Design review of a minibinder against a RelE/StbE family toxin

The surface covered by the binder ran across helices and adjoining strand residues of the target, an addiction module toxin of the RelE/StbE family from the Terrabacteria group. It combined a tryptophan and several other nonpolar side chains with lysines, a glutamate and a small polar patch.

Target sequence: MKVVWNNRFKRAFKKLIKKNHELQNKITTVLILLSEDPFTPSLKSHKLTGNLSELWSCSVSYDCRIIFTFSQDKNSEESLIILVDIGSHDEVY

Starting design, 84 residues: QNIEEEFEAFFEELENPDSPDLEAVLERLERAFDEFQDEFFAKIENDEFDDDNEMNEFFDMLLRMFKIYRRLKRRYYARLEARQ

Here is the predicted structure of the unmutated complex.
């Protein structure tokens, strides 16, 4: 699956890695796993409750999650993962 | 920069089932991946990508390099097991 960064994710990512340079490798590993299989057990992916428009959450670390959604590129019919947000439980929920 | 040349060389090595020094290839690929990853994150932090297409293409290249690394690593360990 192709992984696409939206502007909200990019901004949240920049803030996060300025404070937590150590997270860069963990985030890269999670993004690779998402591109291969978003339901890899270690990701603990789950759909968000409360009708948050088909958003999903996966784990990067104890207090760091990525919010994403599924989409499809109509031109290529390729499945897409849209990265929407990243941060702590309080920041993304 | 030599990103395309390094990627092409690693891809050619993936097509070579009898690489004579697969361990050295893996070490080079690991270093190249770490360097590209550091560059990607630095460019994100400093707003150095010209547009979203350039950023997404760079990130796609990182993902492809990692996939090549895993395939070569599996081949390397398969050779080690065959020697037992």
């Amino acid at each position: 699956m192709k992984v696409v960064w939206n502007n909200r994710f990019k901004r949240a990512f920049k803030k996060l890695i300025k404070k937590n340079h150590e997270l860069q490798n963990k985030i890269t590993t999670v993004l690779i796993l998402l591109s291969e299989d978003p339901f890899t057990p270690s990701l603990k992916s789950h759909k968000l409750t409360g009708n948050l428009s088909e958003l999903w959450s996966c784990s990067v670390s104890y207090d760091c999650r990525i919010i994403f959604t599924f989409s499809q590129d109509k031109n290529s019919e390729e499945s897409l993962i849209i990265l929407v947000d990243i941060g702590s439980h309080d920041e993304v929920y | 920069q030599n990103i395309e040349e390094e990627f092409e060389a690693f891809f050619e090595e993936l097509e070579n089932p009898d690489s004579p020094d697969l361990e050295a290839v893996l070490e080079r690929l690991e270093r190249a991946f770490d360097e590209f990853q550091d560059e990607f994150f630095a460019k994100i932090e400093n707003d150095e990508f010209d547009d979203d297409n350039e950023m997404n293409e760079f990130f796609d290249m990182l993902l492809r390099m990692f996939k090549i690394y895993r395939r070569l690593k599996r081949r390397y360990y398969a050779r080690l097991e065959a020697r037992q």

The binder's second helix lay against target Phe13, Ile17 and Thr28, while its third ran from target Trp5 past Ile32 to Glu36. All structures and binding outcomes here were computed, not measured. Each mutant was made from, and compared with, the best design up to that point, called the working design.

The first mutant changed binder Asp47 to Gln, in the loop between those helices, where the aspartate formed a salt bridge with target Lys14. It was predicted to bind worse and was set aside. No reliable bound structure emerged, so the loss of the charge pair was only a possible cause.

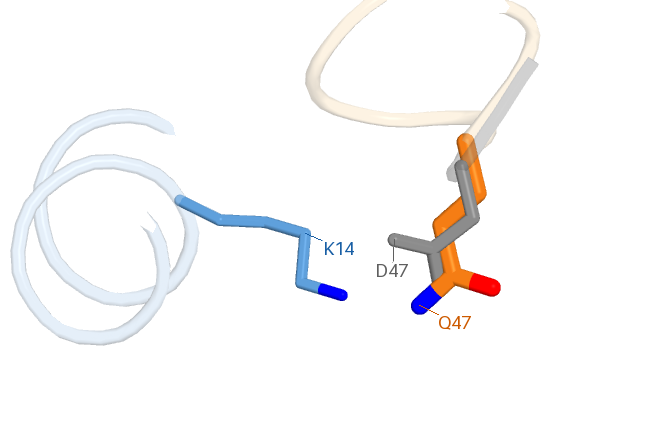
Binder Asp47 to Gln beside target Lys14, with the old side chain gray, the new one orange and the target blue. Here and below, any dashes link polar atoms that lie close in one sampled model; the text goes by what most predictions agree on, which may be fewer bonds.

Next came binder Phe40 to Trp, Ile44 to Met and Phe66 to Leu. On the target, the first had touched Trp5, the second Phe13 and Lys14, and the third Ile32. Predicted affinity fell, and the starting design stayed. The complex could not be modelled with confidence, and no single change could be blamed.

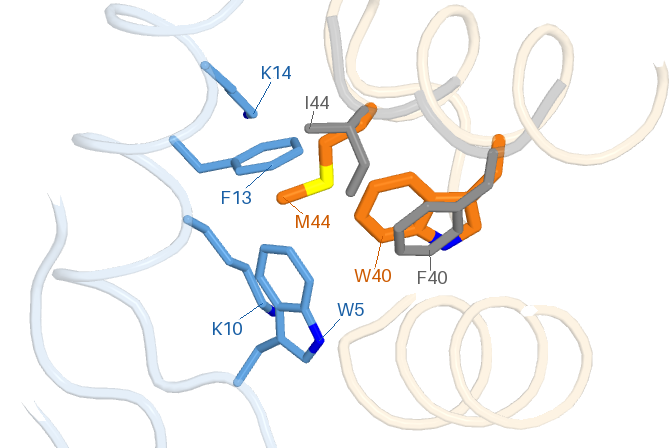
Binder Ile44 to Met and Phe40 to Trp, with target Trp5, Lys10, Phe13 and Lys14.

Binder Phe41 to Val was paired with Met55 to Leu. The phenylalanine had rested on target Phe13 and Gln24, the methionine on target Trp5 and Lys10. After these changes the binder was expected to bind tighter, and both were kept. The new residues held the same partners, and binder Ile44 now reached target Trp5. More compact side chains may have let the helices settle closer, though neither change was tested alone.

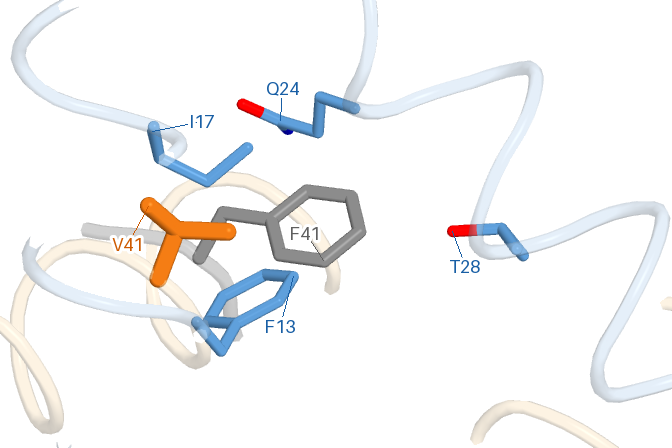
Binder Phe41 to Val, with target Phe13, Ile17, Gln24 and Thr28.

Binder Asn56 to Trp replaced a third-helix residue that touched target Val4 and hydrogen-bonded to the backbone of target Trp5. The prediction was weaker binding, so the asparagine stayed. The tryptophan lay against target Lys2 and Val3 without that bond, and binder Phe59 lost target Trp5 while gaining Ile32. A small amide probably suited the exposed strand backbone better than a bulky ring.

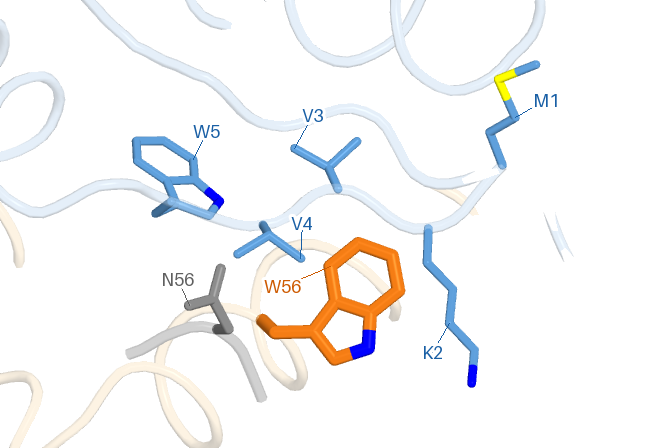
Binder Asn56 to Trp, with target Met1 through Trp5.

Binder Glu45 to Ile altered a second-helix position linked to target Lys14 by a backbone hydrogen bond. The computation flagged a possible affinity gain, and the change joined the working design. Isoleucine kept the bond and added contact with target Ile17, plausibly a better neighbor for a hydrocarbon than for a carboxylate.

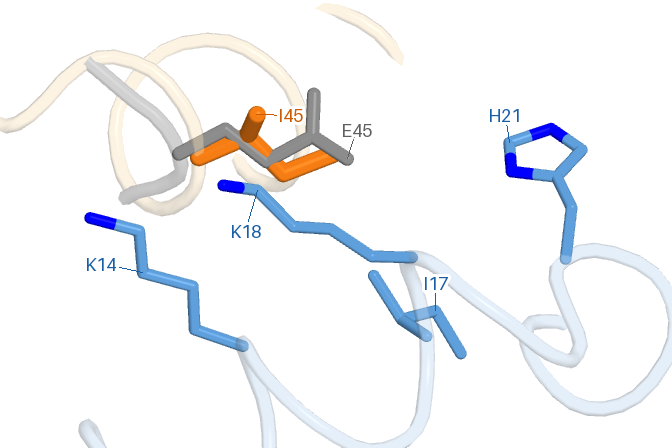
Binder Glu45 to Ile, with target Lys14, Ile17, Lys18 and His21.

Binder Glu23 to Pro, Gln37 to Asn and Phe66 to His came together. The glutamate had no lasting target contact, the glutamine touched target Gln24 and hydrogen-bonded to Thr28, and the phenylalanine lay on target Ile32. This mutant was predicted to bind about the same and was not adopted. Asparagine kept the bond to target Thr28 and histidine still met target Ile32, which may explain the similar result.

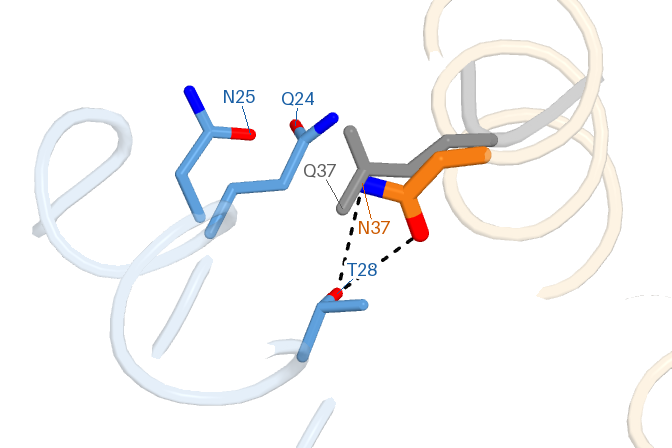
Binder Gln37 to Asn, with target Gln24, Asn25 and Thr28.

Binder Ile44 to Leu and Asn56 to Ser followed. The isoleucine had contacted target Trp5, Phe13 and Lys14, and the asparagine bonded to the target strand. Modelled affinity was lower than the working design's, and neither was kept. Leucine met target Lys10 and Phe13, while serine only grazed the strand, perhaps too short to bond there. Either change could have been responsible.

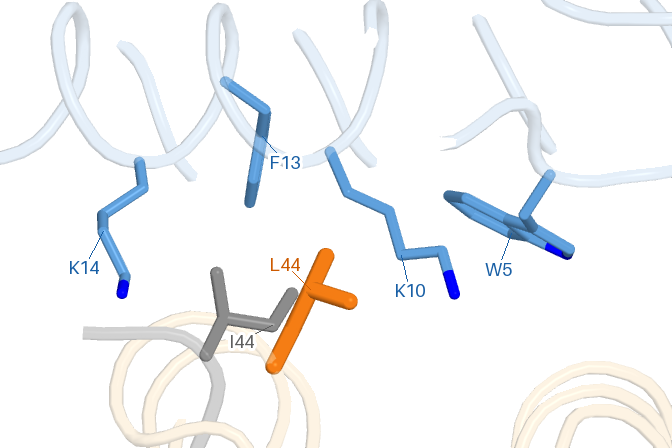
Binder Ile44 to Leu, with target Trp5, Lys10, Phe13 and Lys14.

In the third helix, binder Leu55 to Asn accompanied Arg70 to Tyr. The leucine had lain against target Trp5 and Lys10, and the arginine formed a salt bridge with target Glu36. Afterward the binder was expected to bind far more loosely, and both were dropped. Asparagine hardly reached target Trp5 and tyrosine found no stable partner, suggesting that both ends of this helix's contact had been weakened.

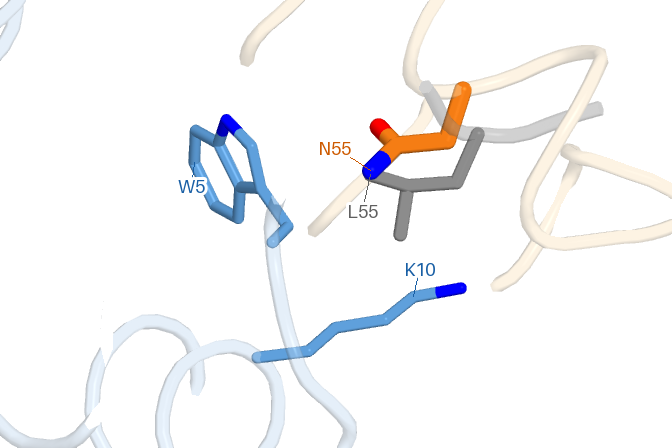
Binder Leu55 to Asn, with target Trp5 and Lys10.

Binder Gln37 to Asn returned, now with Leu63 to Ala and Gln84 to Phe. The first position had contacted target Gln24 and Thr28, the second target Ile32, and the last, at the chain's end, nothing consistently. The expectation was tighter binding, and all three were carried forward. The asparagine hydrogen-bonded to target Asn25, Thr28 and the backbone of Gln24, and alanine still touched target Ile32. Binder Phe33 gained target Thr29 and Ile32, and binder Asp34 bonded to target Asn25. The two shorter side chains may together have allowed a closer fit, since the asparagine had brought no predicted gain in its earlier combination.

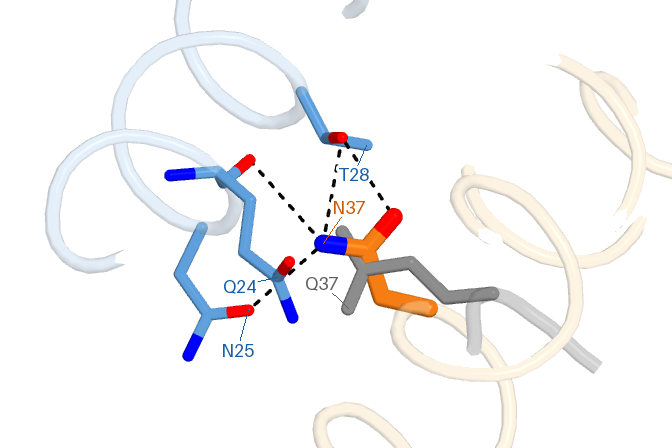
Binder Gln37 to Asn, shown against target Gln24, Asn25 and Thr28.

Binder Phe40 to Ile, Leu55 to Tyr and Arg70 to Phe replaced two residues on target Trp5 and the partner of target Glu36. This mutant was predicted to bind far worse and was discarded. It had no dependable placement on the target, so crowding at the tryptophan and loss of the salt bridge remained conjectures.

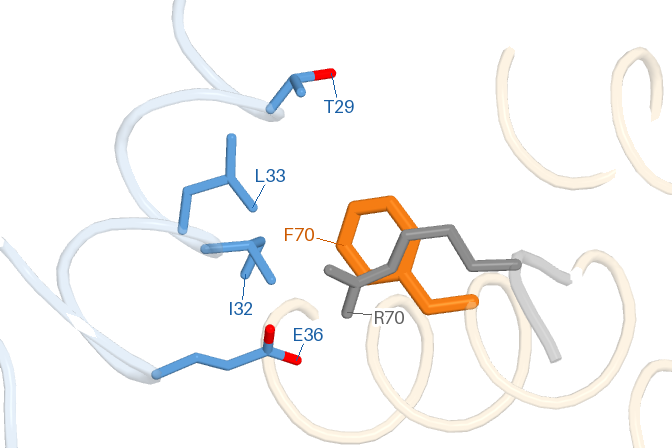
Binder Arg70 to Phe, with target Thr29, Ile32, Leu33 and Glu36.

Binder Phe59 to Pro and Leu62 to Phe lay within the third helix. The original phenylalanine covered target Trp5, Leu31 and Ile32, while the leucine brushed target Thr28 and Ile32. Computed affinity dropped sharply, and the working design stood. No trustworthy complex was obtained, but proline removes both the aromatic ring and a backbone hydrogen bond donor, and may have distorted the helix.

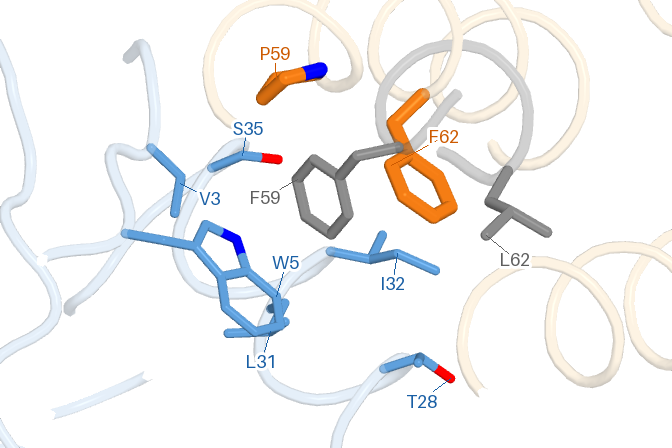
Binder Phe59 to Pro and Leu62 to Phe, with target Trp5, Thr28, Leu31 and Ile32.

Binder Leu55 to Val and Ala63 to Ile changed residues touching target Trp5 and Ile32, respectively. With them the binder was expected to bind more loosely, and neither was retained. Valine still met the tryptophan, but the larger isoleucine only skimmed target Ile32 and Ser35. Binder Asp34 and Asn37 each lost a hydrogen bond, so the two beta-branched residues may have shifted how the binder sat.

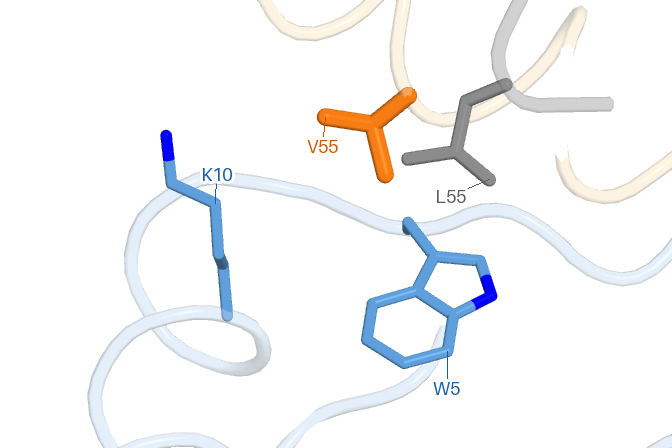
Binder Leu55 to Val, with target Trp5 and Lys10.

Binder Phe59 to Tyr added a hydroxyl to the ring lying on target Trp5, Leu31 and Ile32. The prediction was much weaker binding, and phenylalanine stayed. Tyrosine touched target Val3, Trp5 and Leu31 and hydrogen-bonded to the backbone of Leu31 and Ile32, yet binder Phe33, Asn37 and Ile45 each lost a contact. Fitting a polar group into this nonpolar site probably cost more than the new bonds returned.

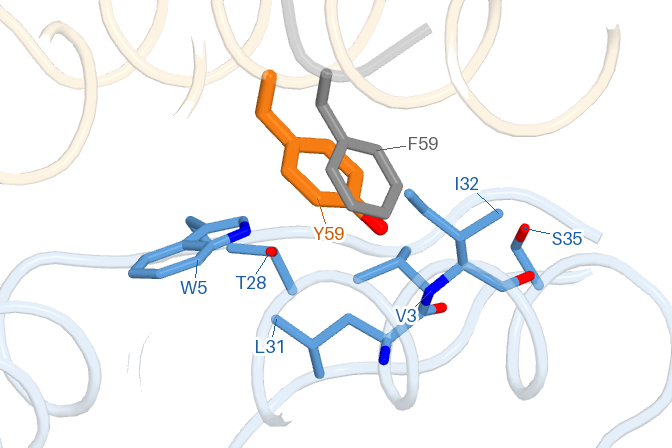
Binder Phe59 to Tyr, with target Val3, Trp5, Leu31 and Ile32.

Binder Asp34 to Ser and Asn56 to Gln involved hydrogen bonds, the former to target Asn25 and the latter by now to target Trp5 and the backbone of Val3. The computation indicated little effect on affinity, and neither was adopted. Serine kept its bond, whereas glutamine only brushed target Lys2 and Val3. The contacts did not explain why losing the strand bonds was tolerated here.

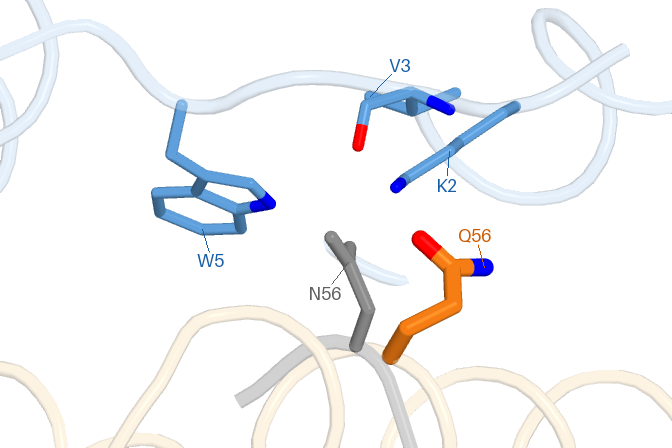
Binder Asn56 to Gln, with target Lys2, Val3 and Trp5.

Binder Phe59 to His and Phe66 to Ile replaced one ring on target Trp5, Leu31 and Ile32 and another on target Thr29, Ile32 and Leu33. This mutant was predicted to bind far worse and was set aside. Histidine touched only target Val3 and Leu31, and isoleucine only target Ile32. Reduced nonpolar coverage was a likely cause, with each change's share unknown.

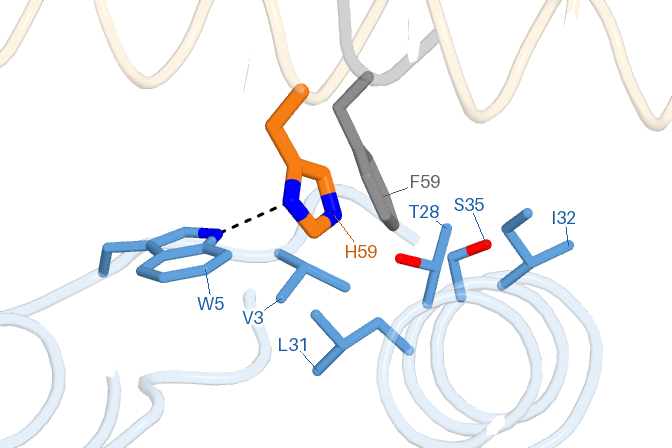
Binder Phe59 to His, with target Val3, Trp5, Leu31 and Ile32.

Binder Asn16 to Arg, in a loop without regular target contact, came with Phe40 to Met, where the ring had touched target Trp5. Predicted affinity rose, and both entered the working design. Arginine found no steady partner and methionine just grazed target Thr28. Elsewhere, binder Phe33, Asp52 and Phe59 gained target Thr28, Trp5 and Val3, respectively, while binder Asp47 lost its salt bridge. Flexible methionine may have let its neighbors settle, although an effect of the added charge could not be excluded.

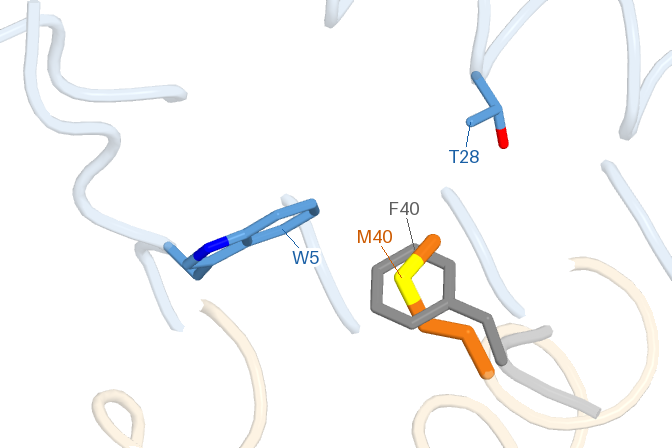
Binder Phe40 to Met, with target Trp5 and Thr28.

Binder Met40 to Tyr and Ile45 to Asn changed that light contact with target Thr28 and the residue resting on target Lys14 and Ile17. Afterward the binder was expected to bind much more loosely, and both were dropped. Tyrosine reached target Trp5, which binder Asp52 lost, and asparagine scarcely met either former partner. Lost nonpolar contact at target Ile17, the return of a large ring, or both could have accounted for this.

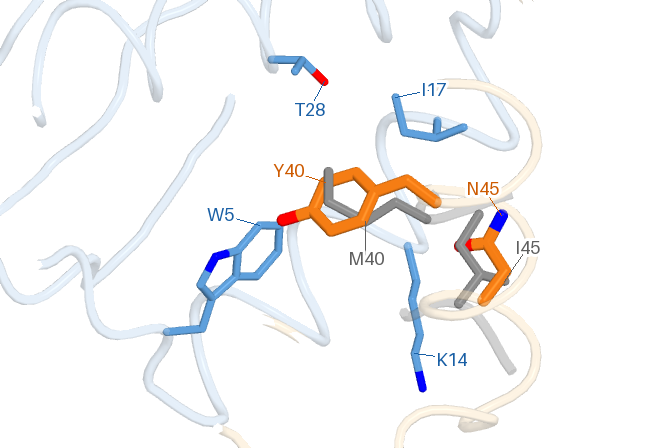
Binder Ile45 to Asn and Met40 to Tyr, with target Trp5, Lys14, Ile17 and Thr28.

Binder Asp34 to Ser was also tried with Tyr69 to Lys. The aspartate bonded to target Asn25, and the tyrosine had no persistent target contact. Binding was expected to be about as tight as before, and the working design was unchanged. Serine again kept the bond and lysine stayed off the target, suggesting that the bond needed no negative charge.

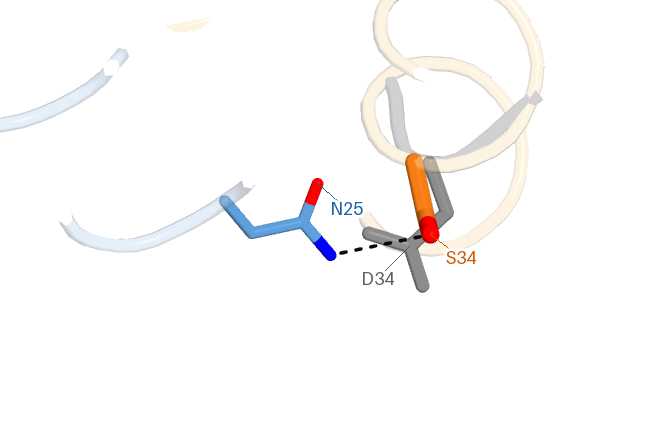
Binder Asp34 to Ser, with target Asn25.

The best design overall carried Asn16 to Arg, Gln37 to Asn, Phe40 to Met, Phe41 to Val, Glu45 to Ile, Met55 to Leu, Leu63 to Ala and Gln84 to Phe. It was predicted to bind far better than the start, with a confidently modelled interface.

Final sequence: QNIEEEFEAFFEELERPDSPDLEAVLERLERAFDEFNDEMVAKIINDEFDDDNELNEFFDMLARMFKIYRRLKRRYYARLEARF

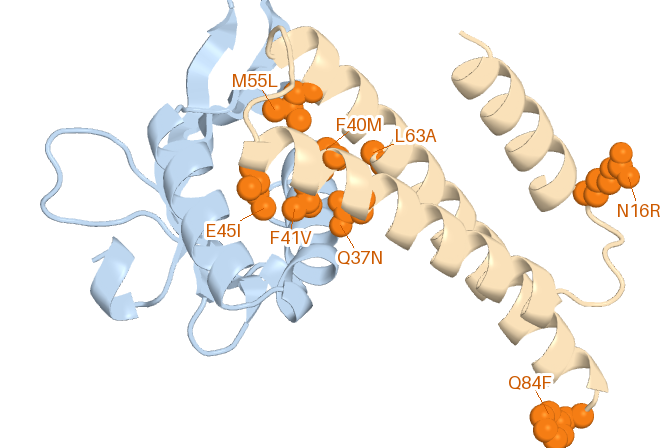
The final complex, with the target pale blue, the binder pale orange and side chains that differ from the start as orange spheres.

The predictions favored a nonpolar center built on binder Phe59, facing target Val3, Trp5, Leu31 and Ile32. Around it they favored compact aliphatic residues on the binder: Leu55 on target Trp5, Val41 and Ile44 on target Phe13, Ile45 on target Ile17, and Ala63 on target Ile32, flanked by the binder's Phe33 and Phe66 rings. Flexible methionine accompanied a predicted gain at binder position 40. The favored polar contacts were binder Asn37 with target Gln24, Asn25 and Thr28, either Asp or Ser at binder position 34, an amide at binder position 56 beside the strand, and salt bridges from binder Asp52 and Arg70 to target Lys10 and Glu36. The predictions disfavored tyrosine at binder position 59 and tryptophan at 56, each tested alone, as well as glutamine at 47 in the starting design. They also went against mutants with histidine or proline at 59, asparagine at 45 or 55, or an aromatic residue at 70, though those changes were seen only in combination.